Biochemist: How does a small helical protein grip a site that mixes exposed strand backbone, aromatic rings and charged side chains? That is the problem posed by the PID domain of Drosophila melanogaster Capon-like protein.

The target is: FFHGITFQAKFVGWEEVPRPNTRAEIVQAMRRIRYECKVQNLKKRKVTIHISVNGVRVVLKKRRRKKKNWTNDPEDIELLNHPIYRIFYVSHDSSDLKIFSYIARDASTDTFKCSVFKSHKKSQAMRIVRTVGQAFEVCHKFNLHKNSLEPNDERSDISSSELLDVEQIS

The starting 80-residue minibinder is: QYMFLLLAQDVMIEVLKGIDFSDEERMRVRHAAYEVLENNEEFKEALKKMEGMDYEKGVEAADKILDKAVEKVREKLAQQ

Structure prediction before any mutation:
Amino acid sequence: FFHGITFQAKFVGWEEVPRPNTRAEIVQAMRRIRYECKVQNLKKRKVTIHISVNGVRVVLKKRRRKKKNWTNDPEDIELLNHPIYRIFYVSHDSSDLKIFSYIARDASTDTFKCSVFKSHKKSQAMRIVRTVGQAFEVCHKFNLHKNSLEPNDERSDISSSELLDVEQIS
Amino acid sequence: QYMFLLLAQDVMIEVLKGIDFSDEERMRVRHAAYEVLENNEEFKEALKKMEGMDYEKGVEAADKILDKAVEKVREKLAQQ
């Protein structure tokens, strides 16, 4: 789990939102973003979502092209990268469980960003949301053993042998 | 596990409602919510039942215990 799990989804869009105080406000924001993207006839963009104890990183999938080179091109476009401690909320749209979003506090503006995605199947979207929750749970359990997560760890983590494979828990 | 995440997030939001917070304070509240939900037998039993429900029914069930979970988390944080 420290190396992360990668998922494929489609990016619908994002919007800066005021700090939500209720679940209803979060759902309303997600639905507004969907509606605006639909009205503007915006196409969803294929993305890779990487989830780890370090947070959520979203990268545009580069379509294969008949380019003669750059199979190793590092120009993957990072759309979003929020460390776990910036992620405020993750949920589905109850009217369409293939749609999910997360809300993160943007470091630069003290505002929250609601980013909306759609998976091929609702089971995949639920797995993505569950994986974010597992990242939080690992961070919590790790803190219980050490009473805190130390950002200036001087020793390199040897392996995850002491930390059980989180994927086996679920 | 899935409903655990959703309930913990809702508890965190309610505890932090109307309060300015740093990211560290929010994570402390999230961790306190996890502690309360995983160590209280009533909540553990409720969450176990919710795992067998579809999403909408699980959310409705979580809403019924939300206020009680919020109170327990506030009590825990006040001890610190």

Structural biologist: It must supply both hydrogen-bond partners and nonpolar surface. Here, the binder's first two helices lie against the target's Phe88 to His92 strand and the helix carrying Phe136 and His140, with helix 4 reaching in too. All structures and binding changes we discuss are computed, not measured.

Biochemist: Each trial edits the best design so far and is compared with it. What does p.Lys17Asn + p.His31Glu do to the starting binder?

Structural biologist: It is predicted to impair binding and is dropped. Binder position 17 still touches target Asn21, but position 31 leaves target His140 for Leu144. Losing contact between the two histidines may be the cost, though neither edit is isolated.

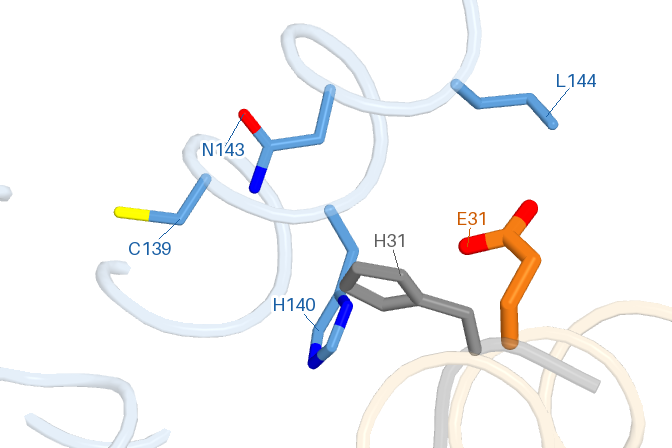
The p.His31Glu edit near target Cys139, His140, Asn143 and Leu144, with the old side chain gray, the new one orange and target residues blue. In every panel, a dashed line is a polar contact in that particular model; only those that persist from model to model count as bonds in the text.

Biochemist: And p.His31Phe?

Structural biologist: That design is slightly more likely to bind, by the model, so the edit stays. From helix 2, the new ring keeps target His140 and adds Cys139 and His145. A larger, less polar ring plausibly covers this patch better.

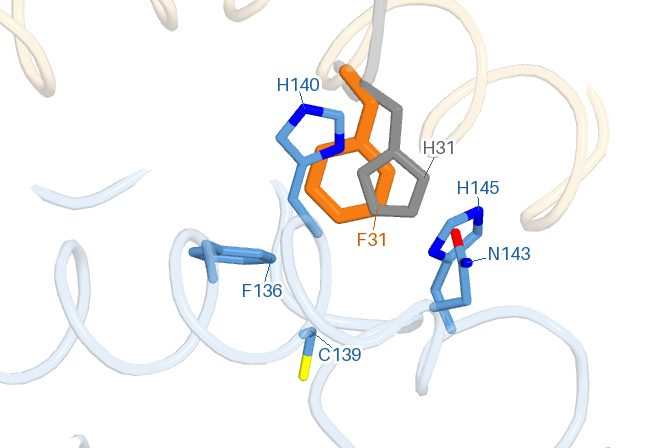
The p.His31Phe edit near target Cys139, His140 and His145.

Biochemist: What about p.Tyr2His + p.Ile13Ser in helix 1?

Structural biologist: Predicted binding is about the same, and neither is kept. Binder His2 preserves the hydrogen bond to target His92 but loses Met126. Binder Ser13 gives up target Phe88 and Tyr89 while bonding to Asn21's backbone, so polar gains may offset lost packing.

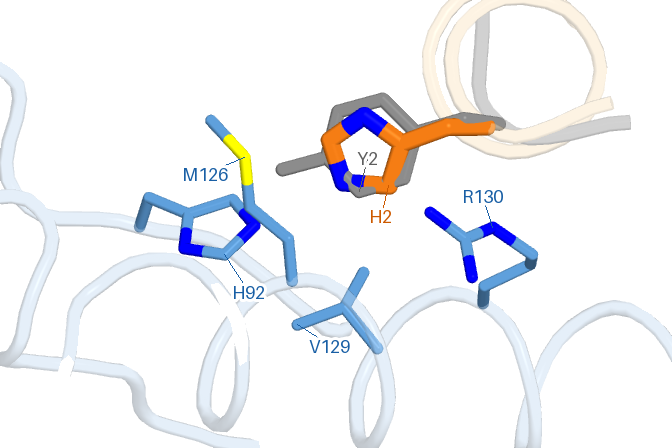
The p.Tyr2His edit near target His92, Met126, Val129 and Arg130.

Biochemist: How does p.Glu14Lys + p.Asp20Glu + p.Tyr34Leu + p.Asp63Glu fare?

Structural biologist: The prediction hardly moves, so the set is left behind. Binder Leu34 loses the tyrosine's contacts with target Phe136, Glu137 and His140. Binder Glu63 maintains the salt bridge to target Arg23, while positions 14 and 20 remain peripheral.

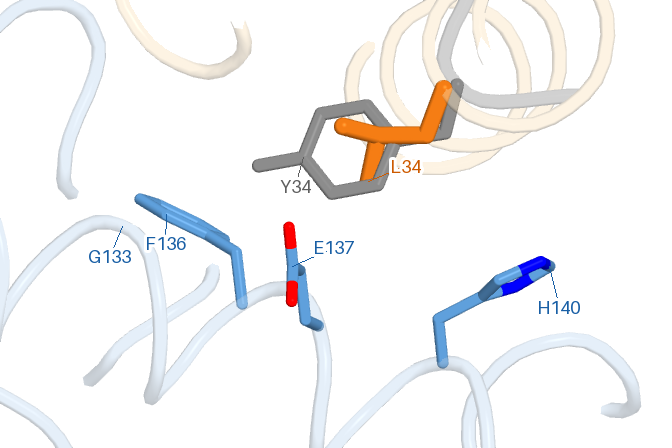
The p.Tyr34Leu edit near target Phe136, Glu137 and His140.

Biochemist: And p.Ile13Met + p.Glu60Ala?

Structural biologist: The pair is predicted to improve binding and is carried forward. Binder Met13 retains target Asn21, Phe88 and Tyr89 and also reaches Thr22. Its flexible, unbranched chain may fit better, although binder position 60, off the interface in helix 4, could contribute indirectly.

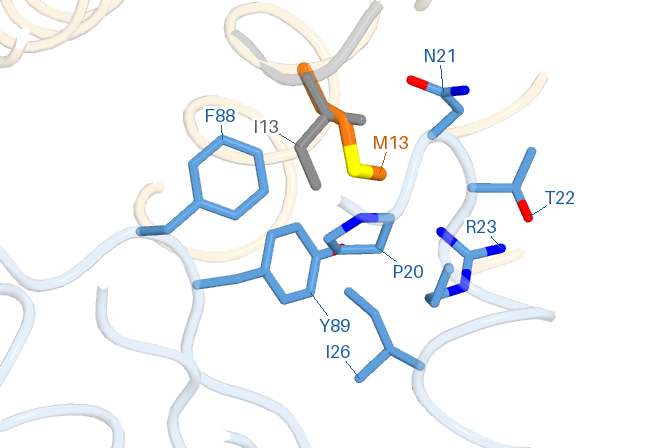
The p.Ile13Met edit near target Asn21, Thr22, Phe88 and Tyr89.

Biochemist: What happens with p.Arg26Gln in helix 2?

Structural biologist: The model makes binding more likely, and the edit is kept. Like arginine, glutamine bonds to the backbone of target Tyr85 and Ile87 and rests against Phe88. Removing positive charge near target Arg86 may help, and binder Leu16 gains a backbone hydrogen bond to target Arg19.

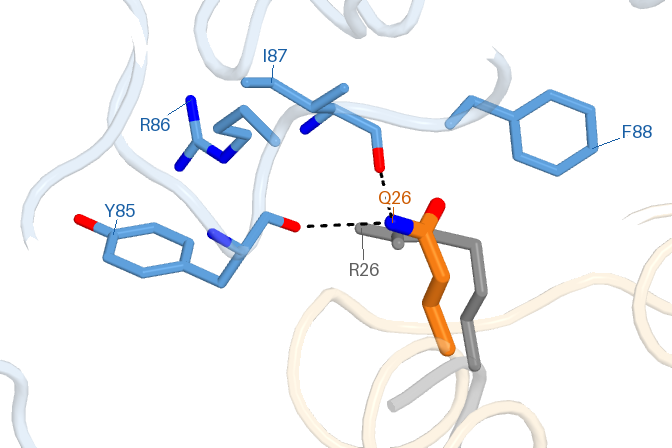
The p.Arg26Gln edit near target Tyr85, Arg86, Ile87 and Phe88.

Biochemist: And p.Val70Ala?

Structural biologist: Modelled binding is essentially unchanged, so valine stays. Neither side chain makes lasting contact with the target from this spot in helix 4.

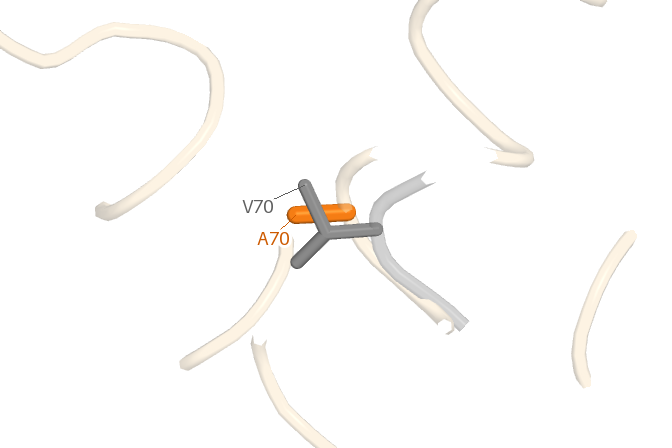
The p.Val70Ala edit, with no target residue close enough to draw.

Biochemist: What of p.Gln1Leu + p.Lys17Gln + p.Ile19Arg + p.Glu24Leu?

Structural biologist: Together they are predicted to impair binding and are discarded. Binder Leu1 gains target Arg130 and Gln134, loop positions 17 and 19 keep their contacts, and Leu24 only grazes target His145. Those contacts don't explain the decline, though placing arginine beside target Arg19 could bring repulsion.

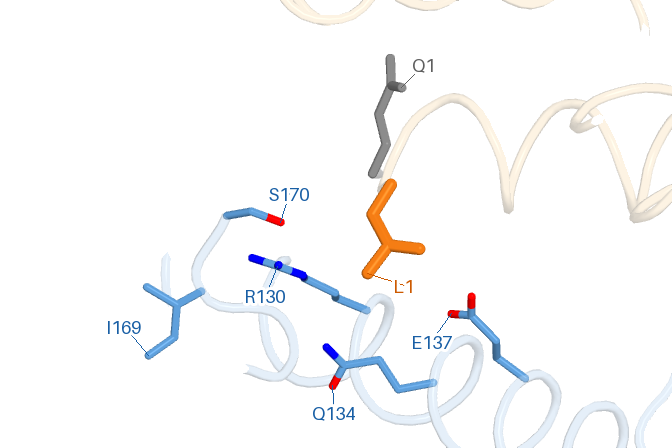
The p.Gln1Leu edit near target Arg130, Gln134 and Glu137.

Biochemist: How about p.Tyr2Asn + p.Met13His + p.Lys17His + p.Tyr34Asp?

Structural biologist: This design is far less likely to bind, by the model, and is rejected. Binder Asn2 and His13 gain hydrogen bonds to the target's backbone but lose its Val129 and Tyr89, respectively, while binder His17 stays against target Asn21. Binder Asp34 disengages, and Arg30 loses its bonds to the target backbone. The new polar contacts apparently cannot repay so many losses.

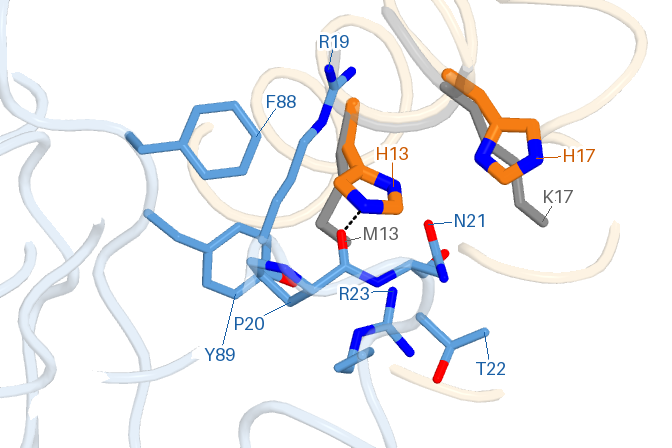
The p.Met13His + p.Lys17His edits near target Pro20, Asn21, Phe88 and Tyr89.

Biochemist: And p.Asp20Gln?

Structural biologist: It makes little predicted difference and isn't adopted. This binder loop position only brushes target Arg19, and glutamine adds just a glancing contact with target Asp110.

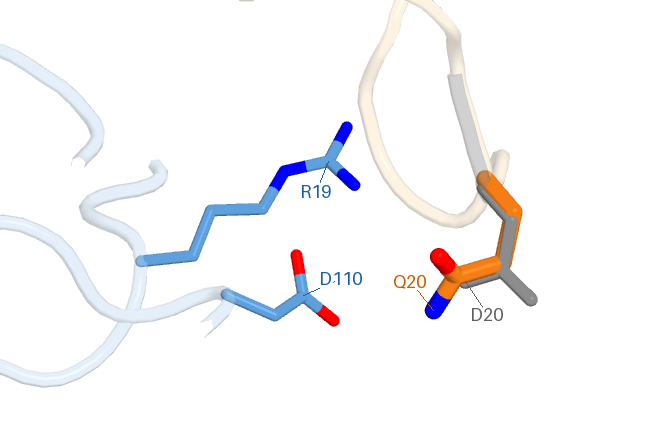
The p.Asp20Gln edit near target Arg19 and Asp110.

Biochemist: What does p.Lys57Glu do?

Structural biologist: Binding is about as likely as before, by the model, so lysine remains. The charge reverses at a helix 4 position with no stable target contact either way.

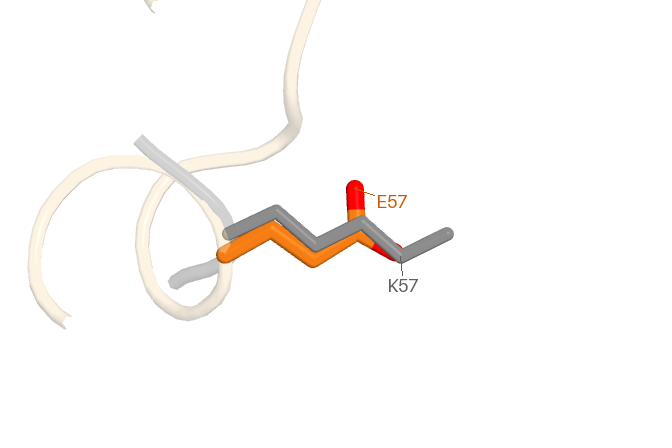
The p.Lys57Glu edit, with no target residue close enough to draw.

Biochemist: And p.Leu6Val + p.Lys57Glu + p.Leu66Lys + p.Val70Ala?

Structural biologist: These are predicted to improve binding, and all are kept. None of the new side chains steadily touches the target. Elsewhere, binder Phe21 gains target Phe112, binder Tyr55 bonds to target His92's backbone, and binder Val59 meets target Arg23. The helices may settle differently, but no single edit earns the credit; those at 57 and 70 are neutral alone.

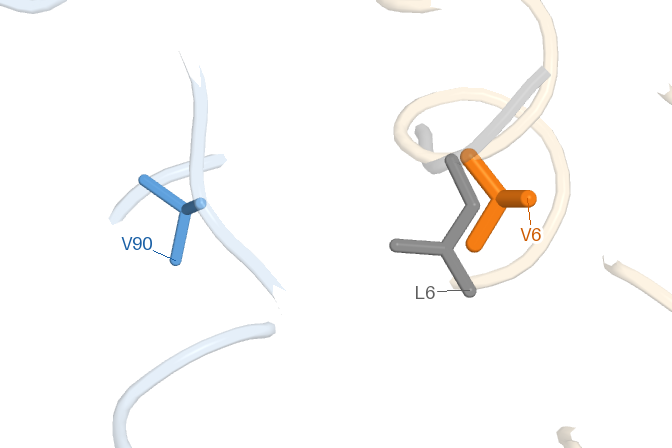
The p.Leu6Val edit near target Val90.

Biochemist: What about p.Glu56Ser in helix 4?

Structural biologist: The prediction stays level, and glutamate is retained. The shorter serine nearly loses touch with target Ser94, suggesting that this contact matters little.

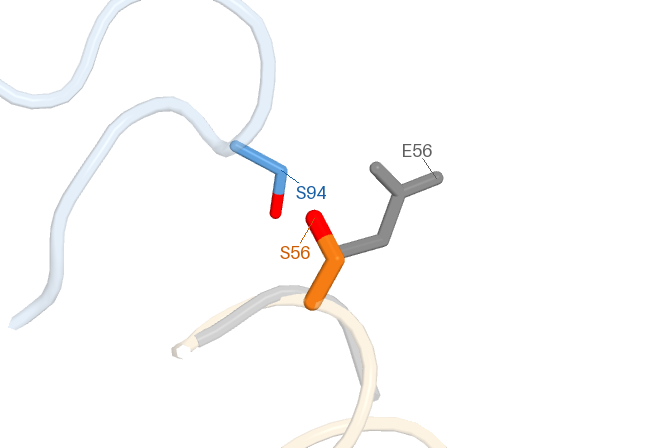
The p.Glu56Ser edit near target Ser94.

Biochemist: How does p.Phe21Tyr + p.Phe31Asp + p.Tyr55Phe + p.Val59Asp fare?

Structural biologist: By the model, it is less likely to bind, so it is set aside. Binder Tyr21 loses target Phe88 and Phe112, binder Asp31 trades target Cys139 for hydrogen bonds, and binder Phe55 lacks the tyrosine's hydrogen bonds. A salt bridge from binder Asp59 to target Arg23 seems insufficient compensation.

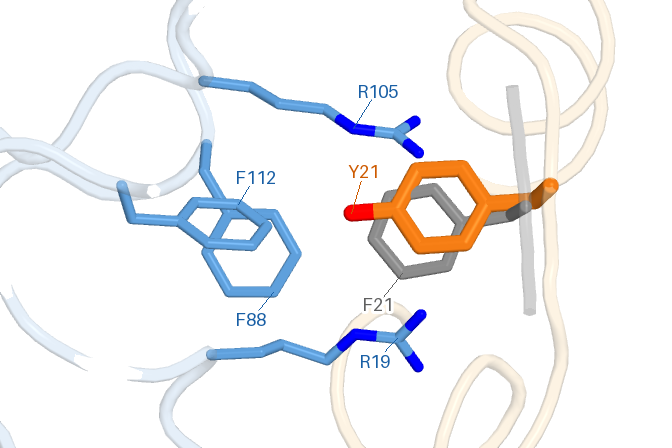
The p.Phe21Tyr edit near target Arg19, Phe88, Arg105 and Phe112.

Biochemist: And p.Leu5Glu + p.Tyr34Ser + p.Tyr55Leu + p.Glu56Tyr?

Structural biologist: The combination is predicted to impair binding and is dropped. Binder Glu5 puts charge against target Val129 and Gly133, where shedding water is probably costly. Binder Ser34 swaps ring packing for a bond to target Glu137, binder Leu55 loses target Arg23 and Leu97, and binder Tyr56 leaves target Ser94. Any of these could contribute.

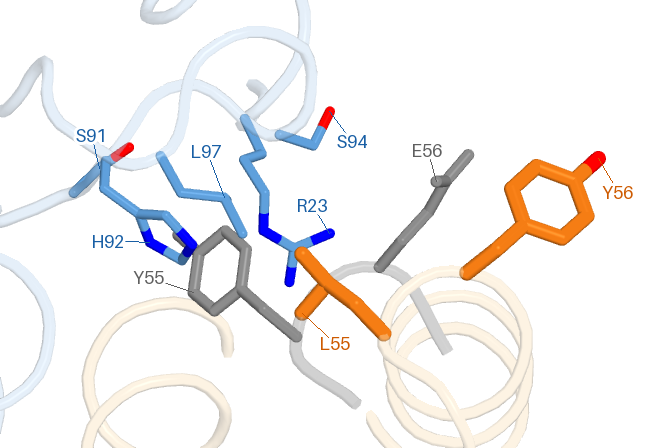
The p.Tyr55Leu + p.Glu56Tyr edits near target Arg23, His92, Ser94 and Leu97.

Biochemist: What happens with p.Arg30Ile in helix 2?

Structural biologist: Predicted binding holds steady, and arginine stays. Isoleucine keeps target Phe136 but cannot bond to the backbone of Ile87 and Phe88. New contacts from binder Leu5 to target Val132 and Phe136 may compensate.

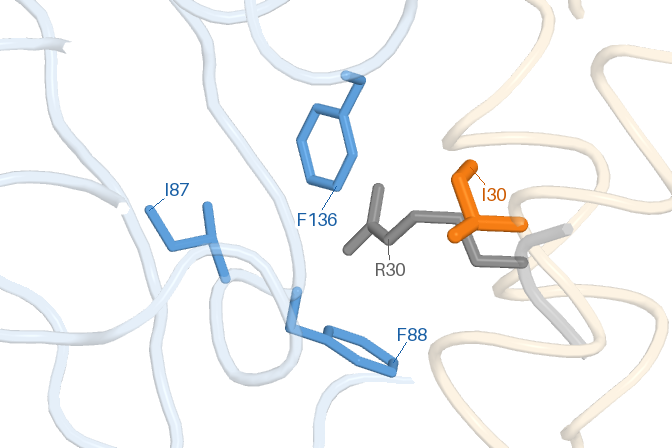
The p.Arg30Ile edit near target Ile87, Phe88 and Phe136.

Biochemist: And p.Tyr55Phe alone?

Structural biologist: Binding becomes less likely in the model, so tyrosine stays. The ring still meets target Arg23, Ser94 and Leu97, but the hydrogen bonds to Arg23 and the His92 backbone vanish. Binder Tyr2 also loses contacts, suggesting that the hydroxyl at 55 organizes this end of the interface.

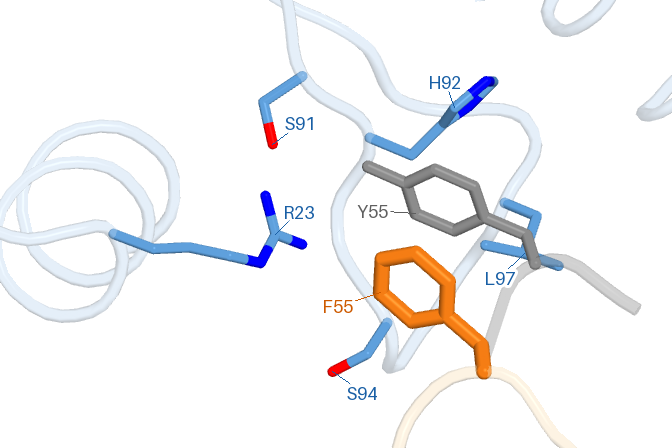
The p.Tyr55Phe edit near target Arg23, His92, Ser94 and Leu97.

Biochemist: What about p.Gln1Asp?

Structural biologist: No real change is predicted, and it isn't kept. The binder's first residue goes from grazing target Glu137 to a backbone hydrogen bond with it, perhaps worth little at a chain end.

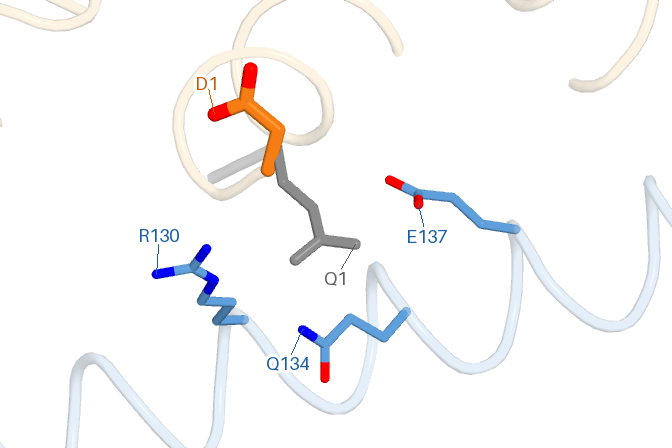
The p.Gln1Asp edit near target Arg130, Gln134 and Glu137.

Biochemist: Which design is best overall?

Structural biologist: The one carrying p.Leu6Val + p.Ile13Met + p.Arg26Gln + p.His31Phe + p.Lys57Glu + p.Glu60Ala + p.Leu66Lys + p.Val70Ala. By the model, it is far more likely to bind than the start, and its interface is confidently predicted.

Its sequence is: QYMFLVLAQDVMMEVLKGIDFSDEEQMRVRFAAYEVLENNEEFKEALKKMEGMDYEEGVAAADKIKDKAAEKVREKLAQQ

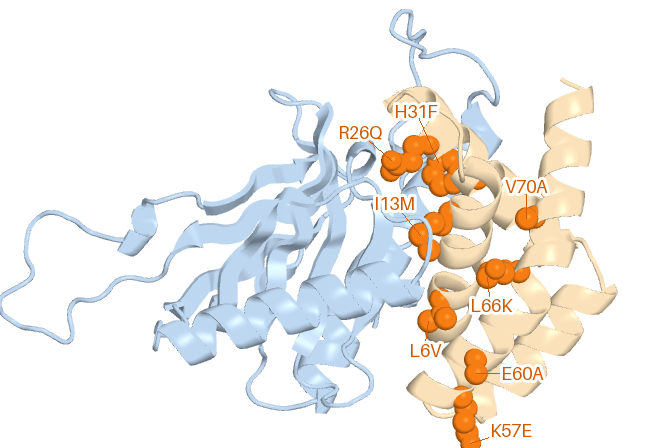
The final complex, with the target pale blue, the binder pale orange and side chains that differ from the start as orange spheres.

Biochemist: So what does this target want from a binder?

Structural biologist: The predictions favor nonpolar cover around target Phe88, supplied by binder Met12, Met13 and Phe21, alongside hydrogen bonds to the target backbone from Gln9 and Gln26. At 26, neutral glutamine is preferred to arginine. Binder Asp23 pairs with target Arg86 and Arg105, although it, like positions 9 and 12, is never varied.

At one end, they favor tyrosine at binder position 55, hydroxyl included, with binder Tyr2 also engaging target His92. At the other, they slightly favor phenylalanine over histidine at 31, against target Cys139 and His140. Binder Arg30 and Tyr34 make contacts but appear to tolerate aliphatic replacements, and positions off the interface deserve attention too.

They disfavor removing the hydroxyl at 55. Less certainly, because those edits come in groups, they disfavor acids at binder positions 5 and 31, arginine at 19, and exchanging several packing side chains for polar ones at once.